# Minibinder mutations against terminase

The target is terminase: MARPKGQSTIKNRIVKSMKEMGTYSKHYDDIIEIYSGLLYDYQNAREEFLANGSQFTEEHETGRGTIVERKTPLVQSMENLRKDIVTYSDRLGLNPKAVGIEPPKPKDAGGLEGMIANLL

The starting design is a 67-residue minibinder: SEKKEIFKEMLDILEDLEKKALFLFDYFFKSDYPISSSYLEFILRASDIIDKLSFKVSKAYNKLKKQ

Modelled complex:
């Protein structure tokens, strides 16, 4: 099946970034394909989520007959995609930690990013 | 009730944050600048926190609506 146009753009940017860092090799082509697909899928999942009314919960009947609220499948998919994206970014050396480069300090990255980094 | 209205306001704020997070993610893809994994990771971490809060607040709001 042919890949959508947006994924090819993502893939080309990844290859460009790796070449600028001096880390590109043909040995990464399969991983680059997977990573670009994850980014594309995440973008589409987020857009679908917003278009469908941003539903975080759905009702589920347990085996005991009670009704509980659980994550919608789309919310679970987005969570899994974010985790996979970080994993594959590390494998490609796009994370400064993976190439021995220290990430930007919170004050240089802005207030929101700094607050999140300090909480982790 | 007043509690119900507070949770509804919280959901409205979280929805606005979701839209901003998507905007930053899309800006990242439309930019001609090289991809920075640290910046992308911060955007993804922020989205994860927003989603976790939104899920919890959604559950609480739905329970109050049931009254």

All structures and effects described here come from computation, not from experiment.

Candidate 1. The predicted effect of P34L/Y39E/F55L on binding, judged against the starting design, is a reduction. In the binder's loop, Leu34 gains packing against target Ser17, Met21 and Leu94, but nearby hydrogen bonds to target Arg13, Ser17 and Leu94 disappear. In helix 2, Glu39 makes little contact, and Leu55 gives up the phenylalanine's packing on target Thr57 and Arg70 while gaining Phe56. These losses may outweigh the gains, and the starting design stays.

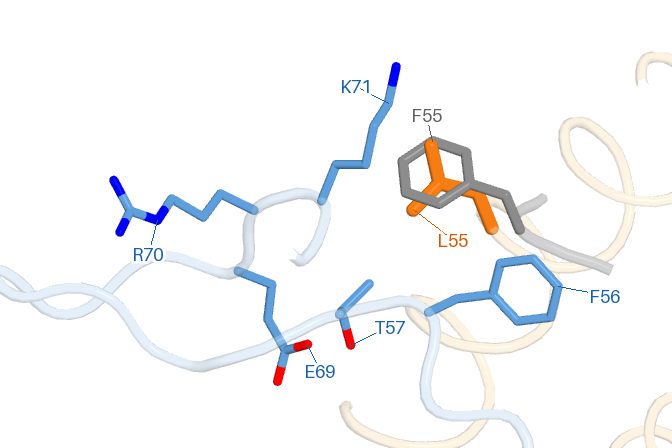
F55L near target Phe56, Thr57, Arg70 and Lys71, with the old side chain gray, the new one orange and target residues blue. Here and below, any dashes link polar atoms that lie close in one sampled model; a bond that most other predictions lack is treated as absent in the text.

Candidate 2. The F25Y/S58T variant's predicted affinity for the target increases. In helix 1, Tyr25 keeps the ring's packing on target Tyr42 and Gln43 and adds a hydrogen bond to the backbone of Leu39. In helix 2, Thr58 packs against target Thr57, which serine only grazed. The added hydroxyl and methyl groups could both help, and the pair becomes the running best.

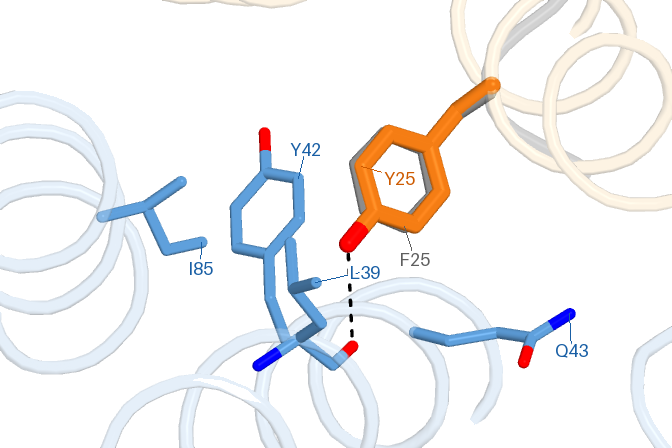
F25Y beside target Leu39, Tyr42 and Gln43, with the old binder laid onto the new pose.

Candidate 3. E15N/L44Q appears, in the model, to impair binding severely. Asn15 in helix 1 gains a hydrogen bond to target Ser54. In helix 2, Gln44 still meets target Tyr42 and Arg82 but loses the leucine's contact with Ile85, and the binder's loop loosens around target Arg13. A polar amide probably suits this largely hydrophobic patch poorly, and the pair is dropped.

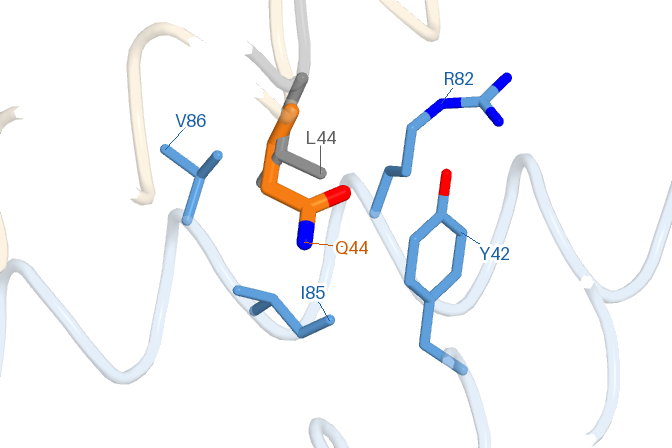
L44Q among target Tyr42, Arg82, Ile85 and Val86.

Candidate 4. The computed effect of K30E/S38K/F42S on binding, relative to the running best, is a large reduction. Positions 30 and 38, at the helix ends flanking the loop, hardly reach the target before or after. Ser42 loses the phenylalanine's packing on target Leu120, and binder Asp51 loses its salt bridge to target Arg46. These changes do not clearly explain so large a drop, and none of the mutations is kept.

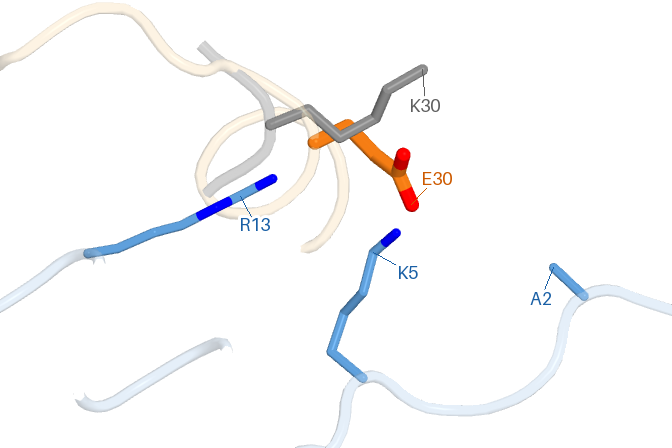
K30E near target Ala2, Lys5 and Arg13.

Candidate 5. The L24F variant's predicted affinity is essentially maintained. The larger ring in helix 1 packs against target Leu112, which leucine only brushed. Elsewhere, binder Ile35 loses its packing on target Ser17, and binder Asn62 its hydrogen bond to target Thr57. Gain and losses may cancel, and Leu24 stays.

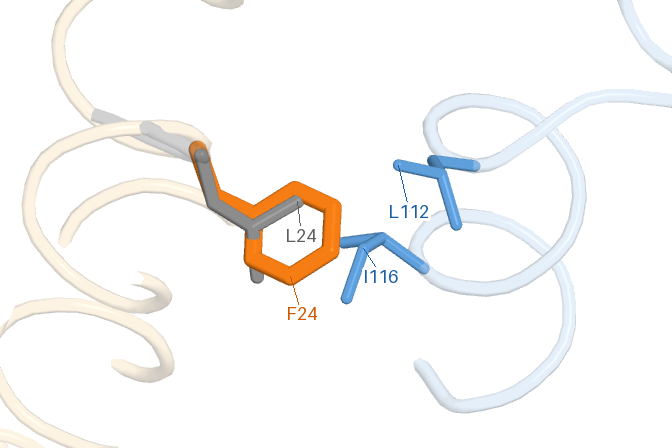
L24F beside target Leu112 and Ile116.

Candidate 6. F28E/K59E is predicted to impair binding. Glu28, late in helix 1, forms a backbone hydrogen bond to target Arg13, which does not require an acidic side chain. In helix 2, Lys59 packed against target Glu69, whereas Glu59 hardly touches it. Repulsion between the two acids is a plausible cost, and the pair is discarded.

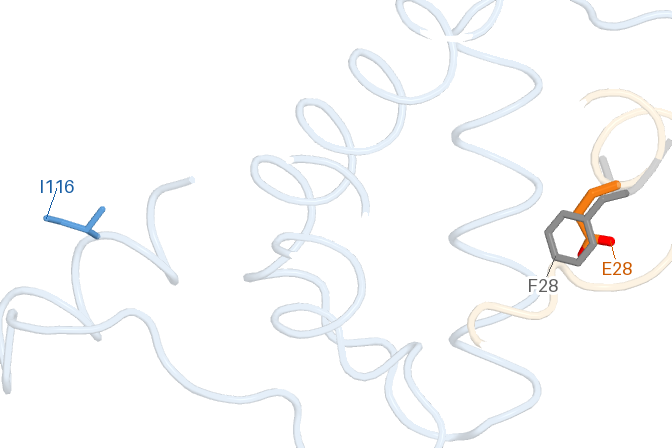
F28E with target Ile116.

Candidate 7. Against the running best, the modelled effect of F29Y/D48Y on binding is a large reduction. The variant cannot be placed reliably on the target, so its contacts are unknown. In the running best, Phe29 in helix 1 packs on target Leu39 and hydrogen-bonds to Arg13 through the backbone, while Asp48 in helix 2 forms a salt bridge with target Arg82. Tyrosine could crowd the first site and cannot supply the charge at the second. Neither mutation is retained.

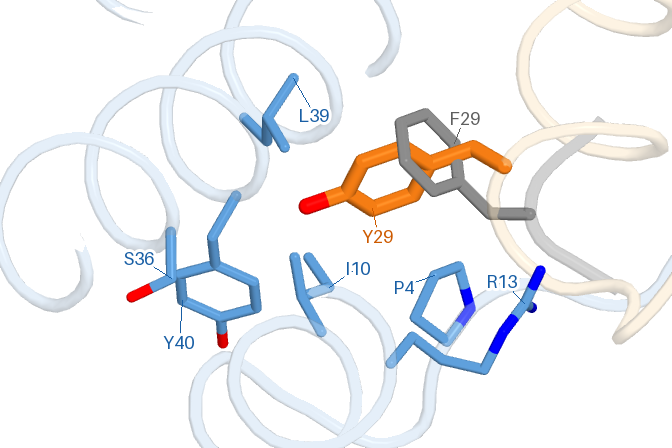
F29Y near target Ile10, Arg13 and Leu39, with the variant laid onto the earlier design's pose.

Candidate 8. The E15R/S47E variant's computed affinity decreases. Arg15, like the glutamate before it, only skims the target. In helix 2, Glu47 turns a marginal contact into a hydrogen bond with target Tyr42 and a salt bridge with Arg46. The one contact lost is binder Ile35 on target Ser17, so the contacts do not explain the decline. The running best is unchanged.

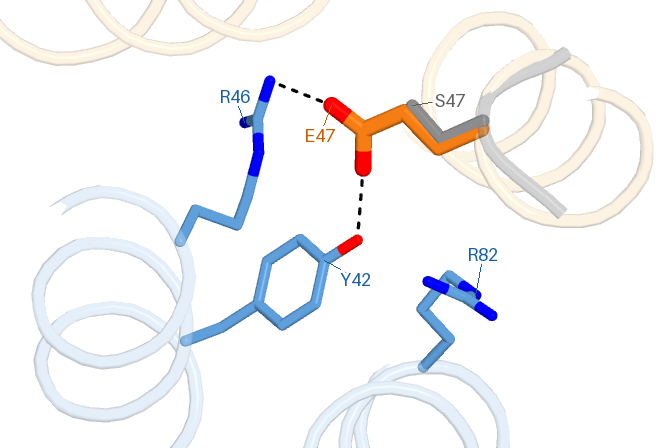
S47E beside target Tyr42, Arg46 and Arg82.

Candidate 9. S38A appears to have little effect on predicted binding. At the start of helix 2, alanine packs against target Pro96, which serine only grazed, while binder Asn62 loses its hydrogen bond to target Thr57. Either small side chain seems acceptable here, and Ser38 stays.

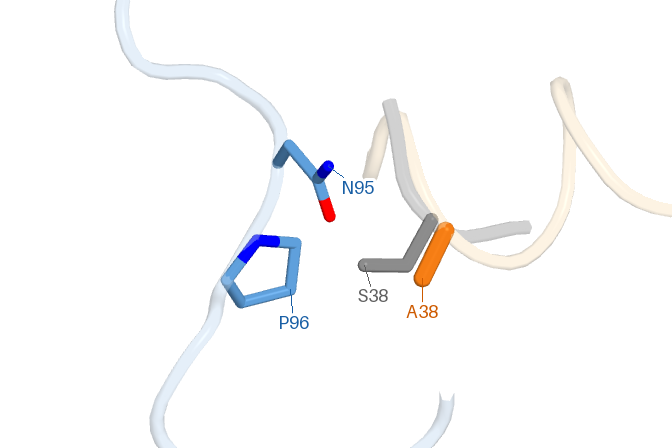
S38A near target Asn95 and Pro96, with the old binder laid onto the new pose.

Candidate 10. The predicted effect of D32H/D51F/F55L, compared with the running best, is a large reduction in binding. No dependable pose emerges. Asp32 in the loop had little contact to lose, but in helix 2, Asp51 formed salt bridges with target Arg46 and Arg82, and Phe55 lay against target Phe56, Thr57, Arg70 and Lys71. Removing that charge while shrinking the neighboring hydrophobic side chain probably undermines this part of the interface. The set is dropped.

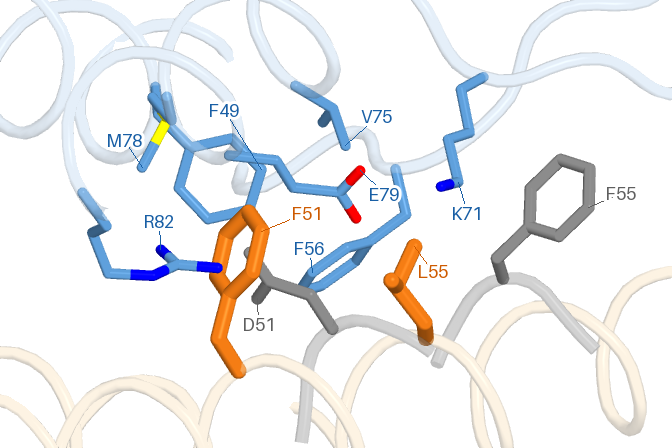
D51F/F55L among target residues including Phe56, Lys71 and Arg82.

Candidate 11. The E41I/K52Y variant's modelled affinity decreases. Both positions lie in helix 2. Ile41 packs on target Val86 just as glutamate did, while Tyr52 gives up the lysine's salt bridge to target Glu79 and finds no lasting partner. That lost charge pair may be the cost, along with reduced helix 1 packing on target Glu47 and Leu50. Neither mutation is carried forward.

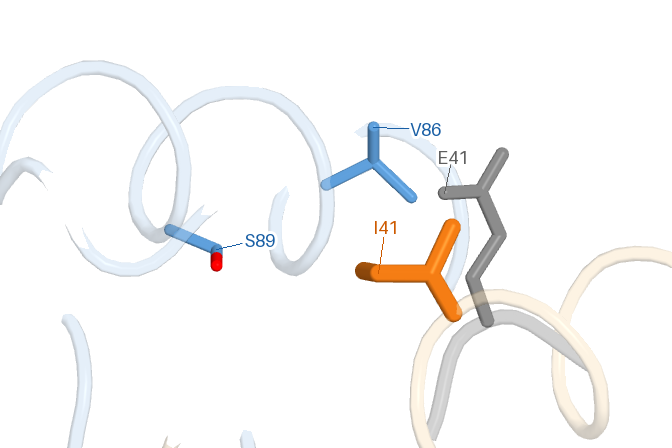
E41I beside target Val86 and Ser89.

Candidate 12. P34R/D51A appears to impair binding in the model. Arg34 in the loop touches the target as lightly as proline did. Ala51 loses the salt bridges to target Arg46 and Arg82 and most of the contact with Phe56. Together with candidate 10, this suggests that the two arginines favor an acid at binder position 51, so Pro34 and Asp51 both remain.

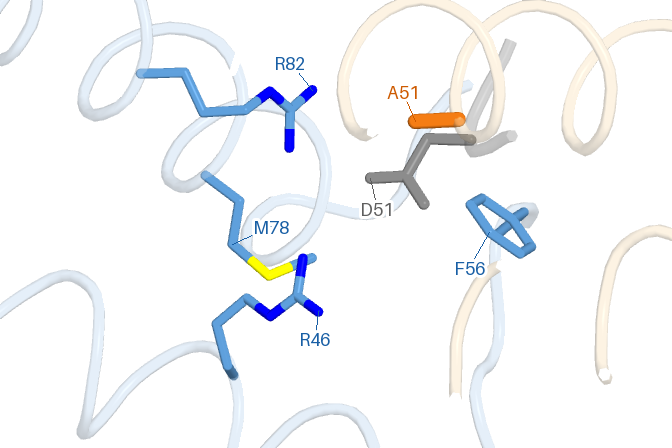
D51A near target Arg46, Phe56, Met78 and Arg82.

Candidate 13. Judged against the running best, the computed effect of S37I/F55A on binding is a large reduction. The model finds no reliable placement for this variant. Ser37, at the end of the loop, hydrogen-bonded to the backbone of target Leu94 and Asn95, a close approach that branched isoleucine may obstruct. Ala55 removes the ring that lay across target Phe56, Thr57, Arg70 and Lys71. Either could be responsible, and both are discarded.

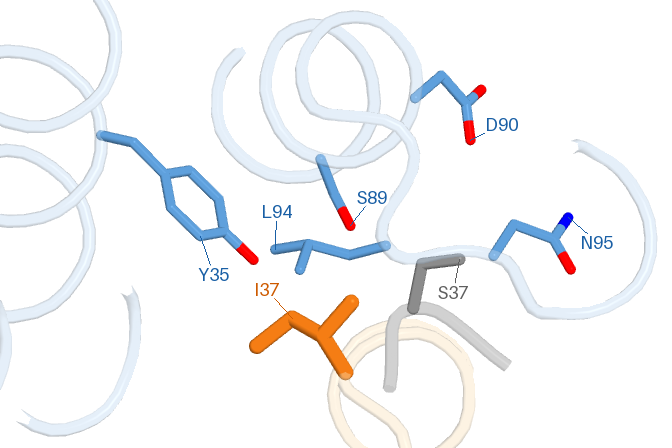
S37I near target Tyr35, Leu94 and Asn95, with the variant laid onto the earlier design's pose.

Candidate 14. The Y25F/F28W/S54Q variant's predicted affinity decreases. Phe25 keeps its contact with target Tyr42 but loses Gln43 and the hydrogen bond to Leu39. Trp28 now packs on target Leu39, and Gln54 in helix 2 meets target Phe56 as serine did. The pose shifts, costing helix 1 contacts with target Glu47 and Leu50. The result fits a useful role for the Tyr25 hydroxyl, although the bulky tryptophan could also cause the shift. The running best stands.

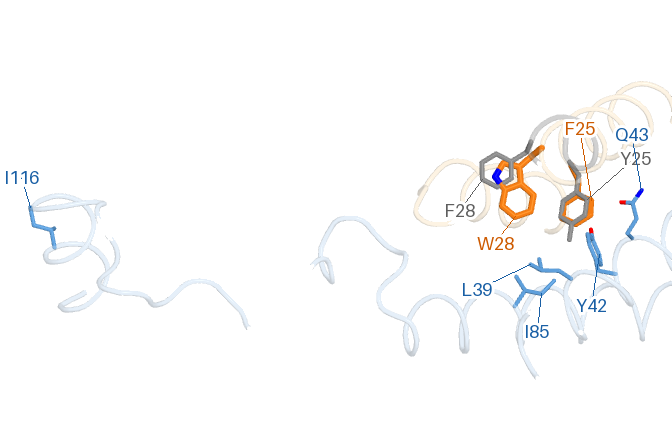
Y25F/F28W among target Leu39, Tyr42, Gln43, Ile85 and Ile116.

Candidate 15. E18V/E41F/F42N is predicted to improve binding. In helix 1, Val18 trades a salt bridge with target Arg46 for hydrophobic packing on Phe49. In helix 2, Phe41 keeps the contact with target Val86 and extends to Ser89, Asn95 and Pro96, which isoleucine did not reach in candidate 11. Asn42 still packs on target Leu120, so that contact needs no ring. The broader packing probably helps, though no mutation is isolated, and all three join the running best.

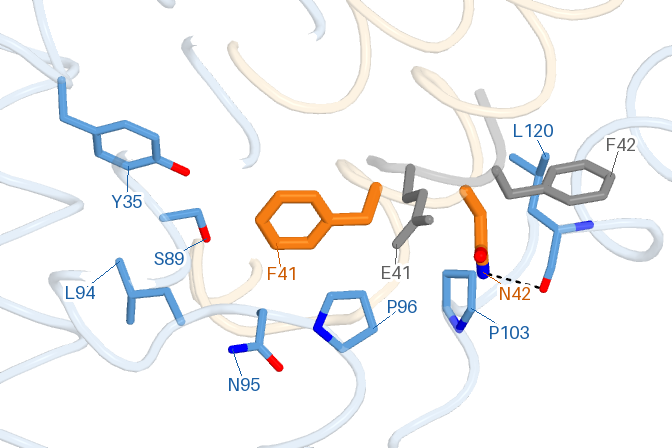
E41F/F42N near target Ser89, Asn95, Pro96 and Leu120.

Candidate 16. The predicted effect of D26K on binding, judged against the running best, is an improvement. In helix 1, Asp26 hydrogen-bonded to target Gln43 but sat close to the like-charged Glu47. Lys26 packs on Gln43 and forms a salt bridge with Glu47. Replacing repulsion with attraction is the likely reason for the gain, and the mutation is kept.

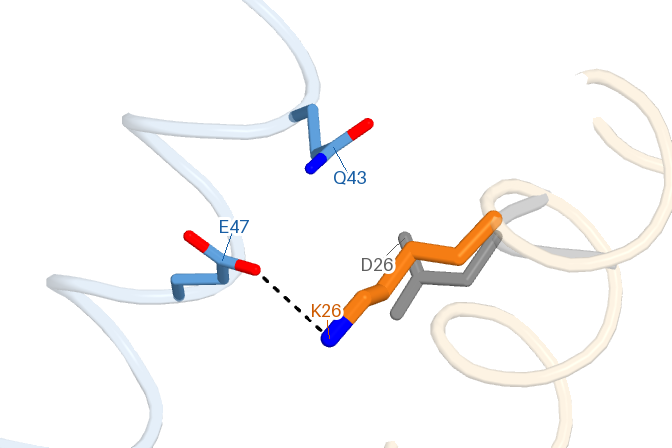
D26K beside target Gln43 and Glu47.

The best design overall carries E18V/F25Y/D26K/E41F/F42N/S58T and is predicted to bind far better than the starting design: SEKKEIFKEMLDILEDLVKKALFLYKYFFKSDYPISSSYLFNILRASDIIDKLSFKVTKAYNKLKKQ

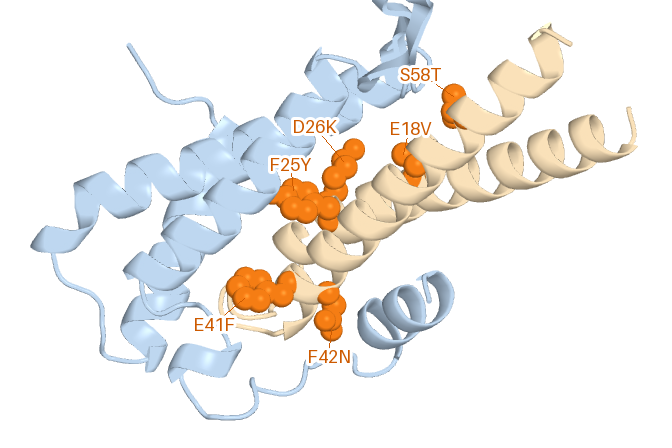
The final complex, with the target pale blue, the binder pale orange and side chains that differ from the start as orange spheres.

Along binder helix 1, the predictions favor a hydrophobic residue at 18 against target Phe49 and Leu50, tyrosine at 25 to reach the backbone of target Leu39, phenylalanine at 29 against target Ile10 and Leu39, and a positive charge at 26 opposite target Glu47. They also favor a loop that keeps its backbone hydrogen bonds to target Arg13 and Ser17, with small residues at 37 and 38.

Along helix 2, the favored pattern is an aromatic ring at 41 near target Pro96, leucine at 44 against target Tyr42 and Ile85, and acids at 48 and 51 facing target Arg82 and Arg46. Phe55 and Thr58 cover the target strand at Thr57, and lysines at 52 and 59 face target Glu79 and Glu69.

The predictions argue against placing acids opposite target acids at 26 or 59, making position 44 polar, shrinking Phe55 or removing the charges at 48, 51 and 52. Apart from position 26, these preferences rest mostly on mutations made together and remain inferences. An extra contact alone, as at 24 or 38, need not improve predicted binding.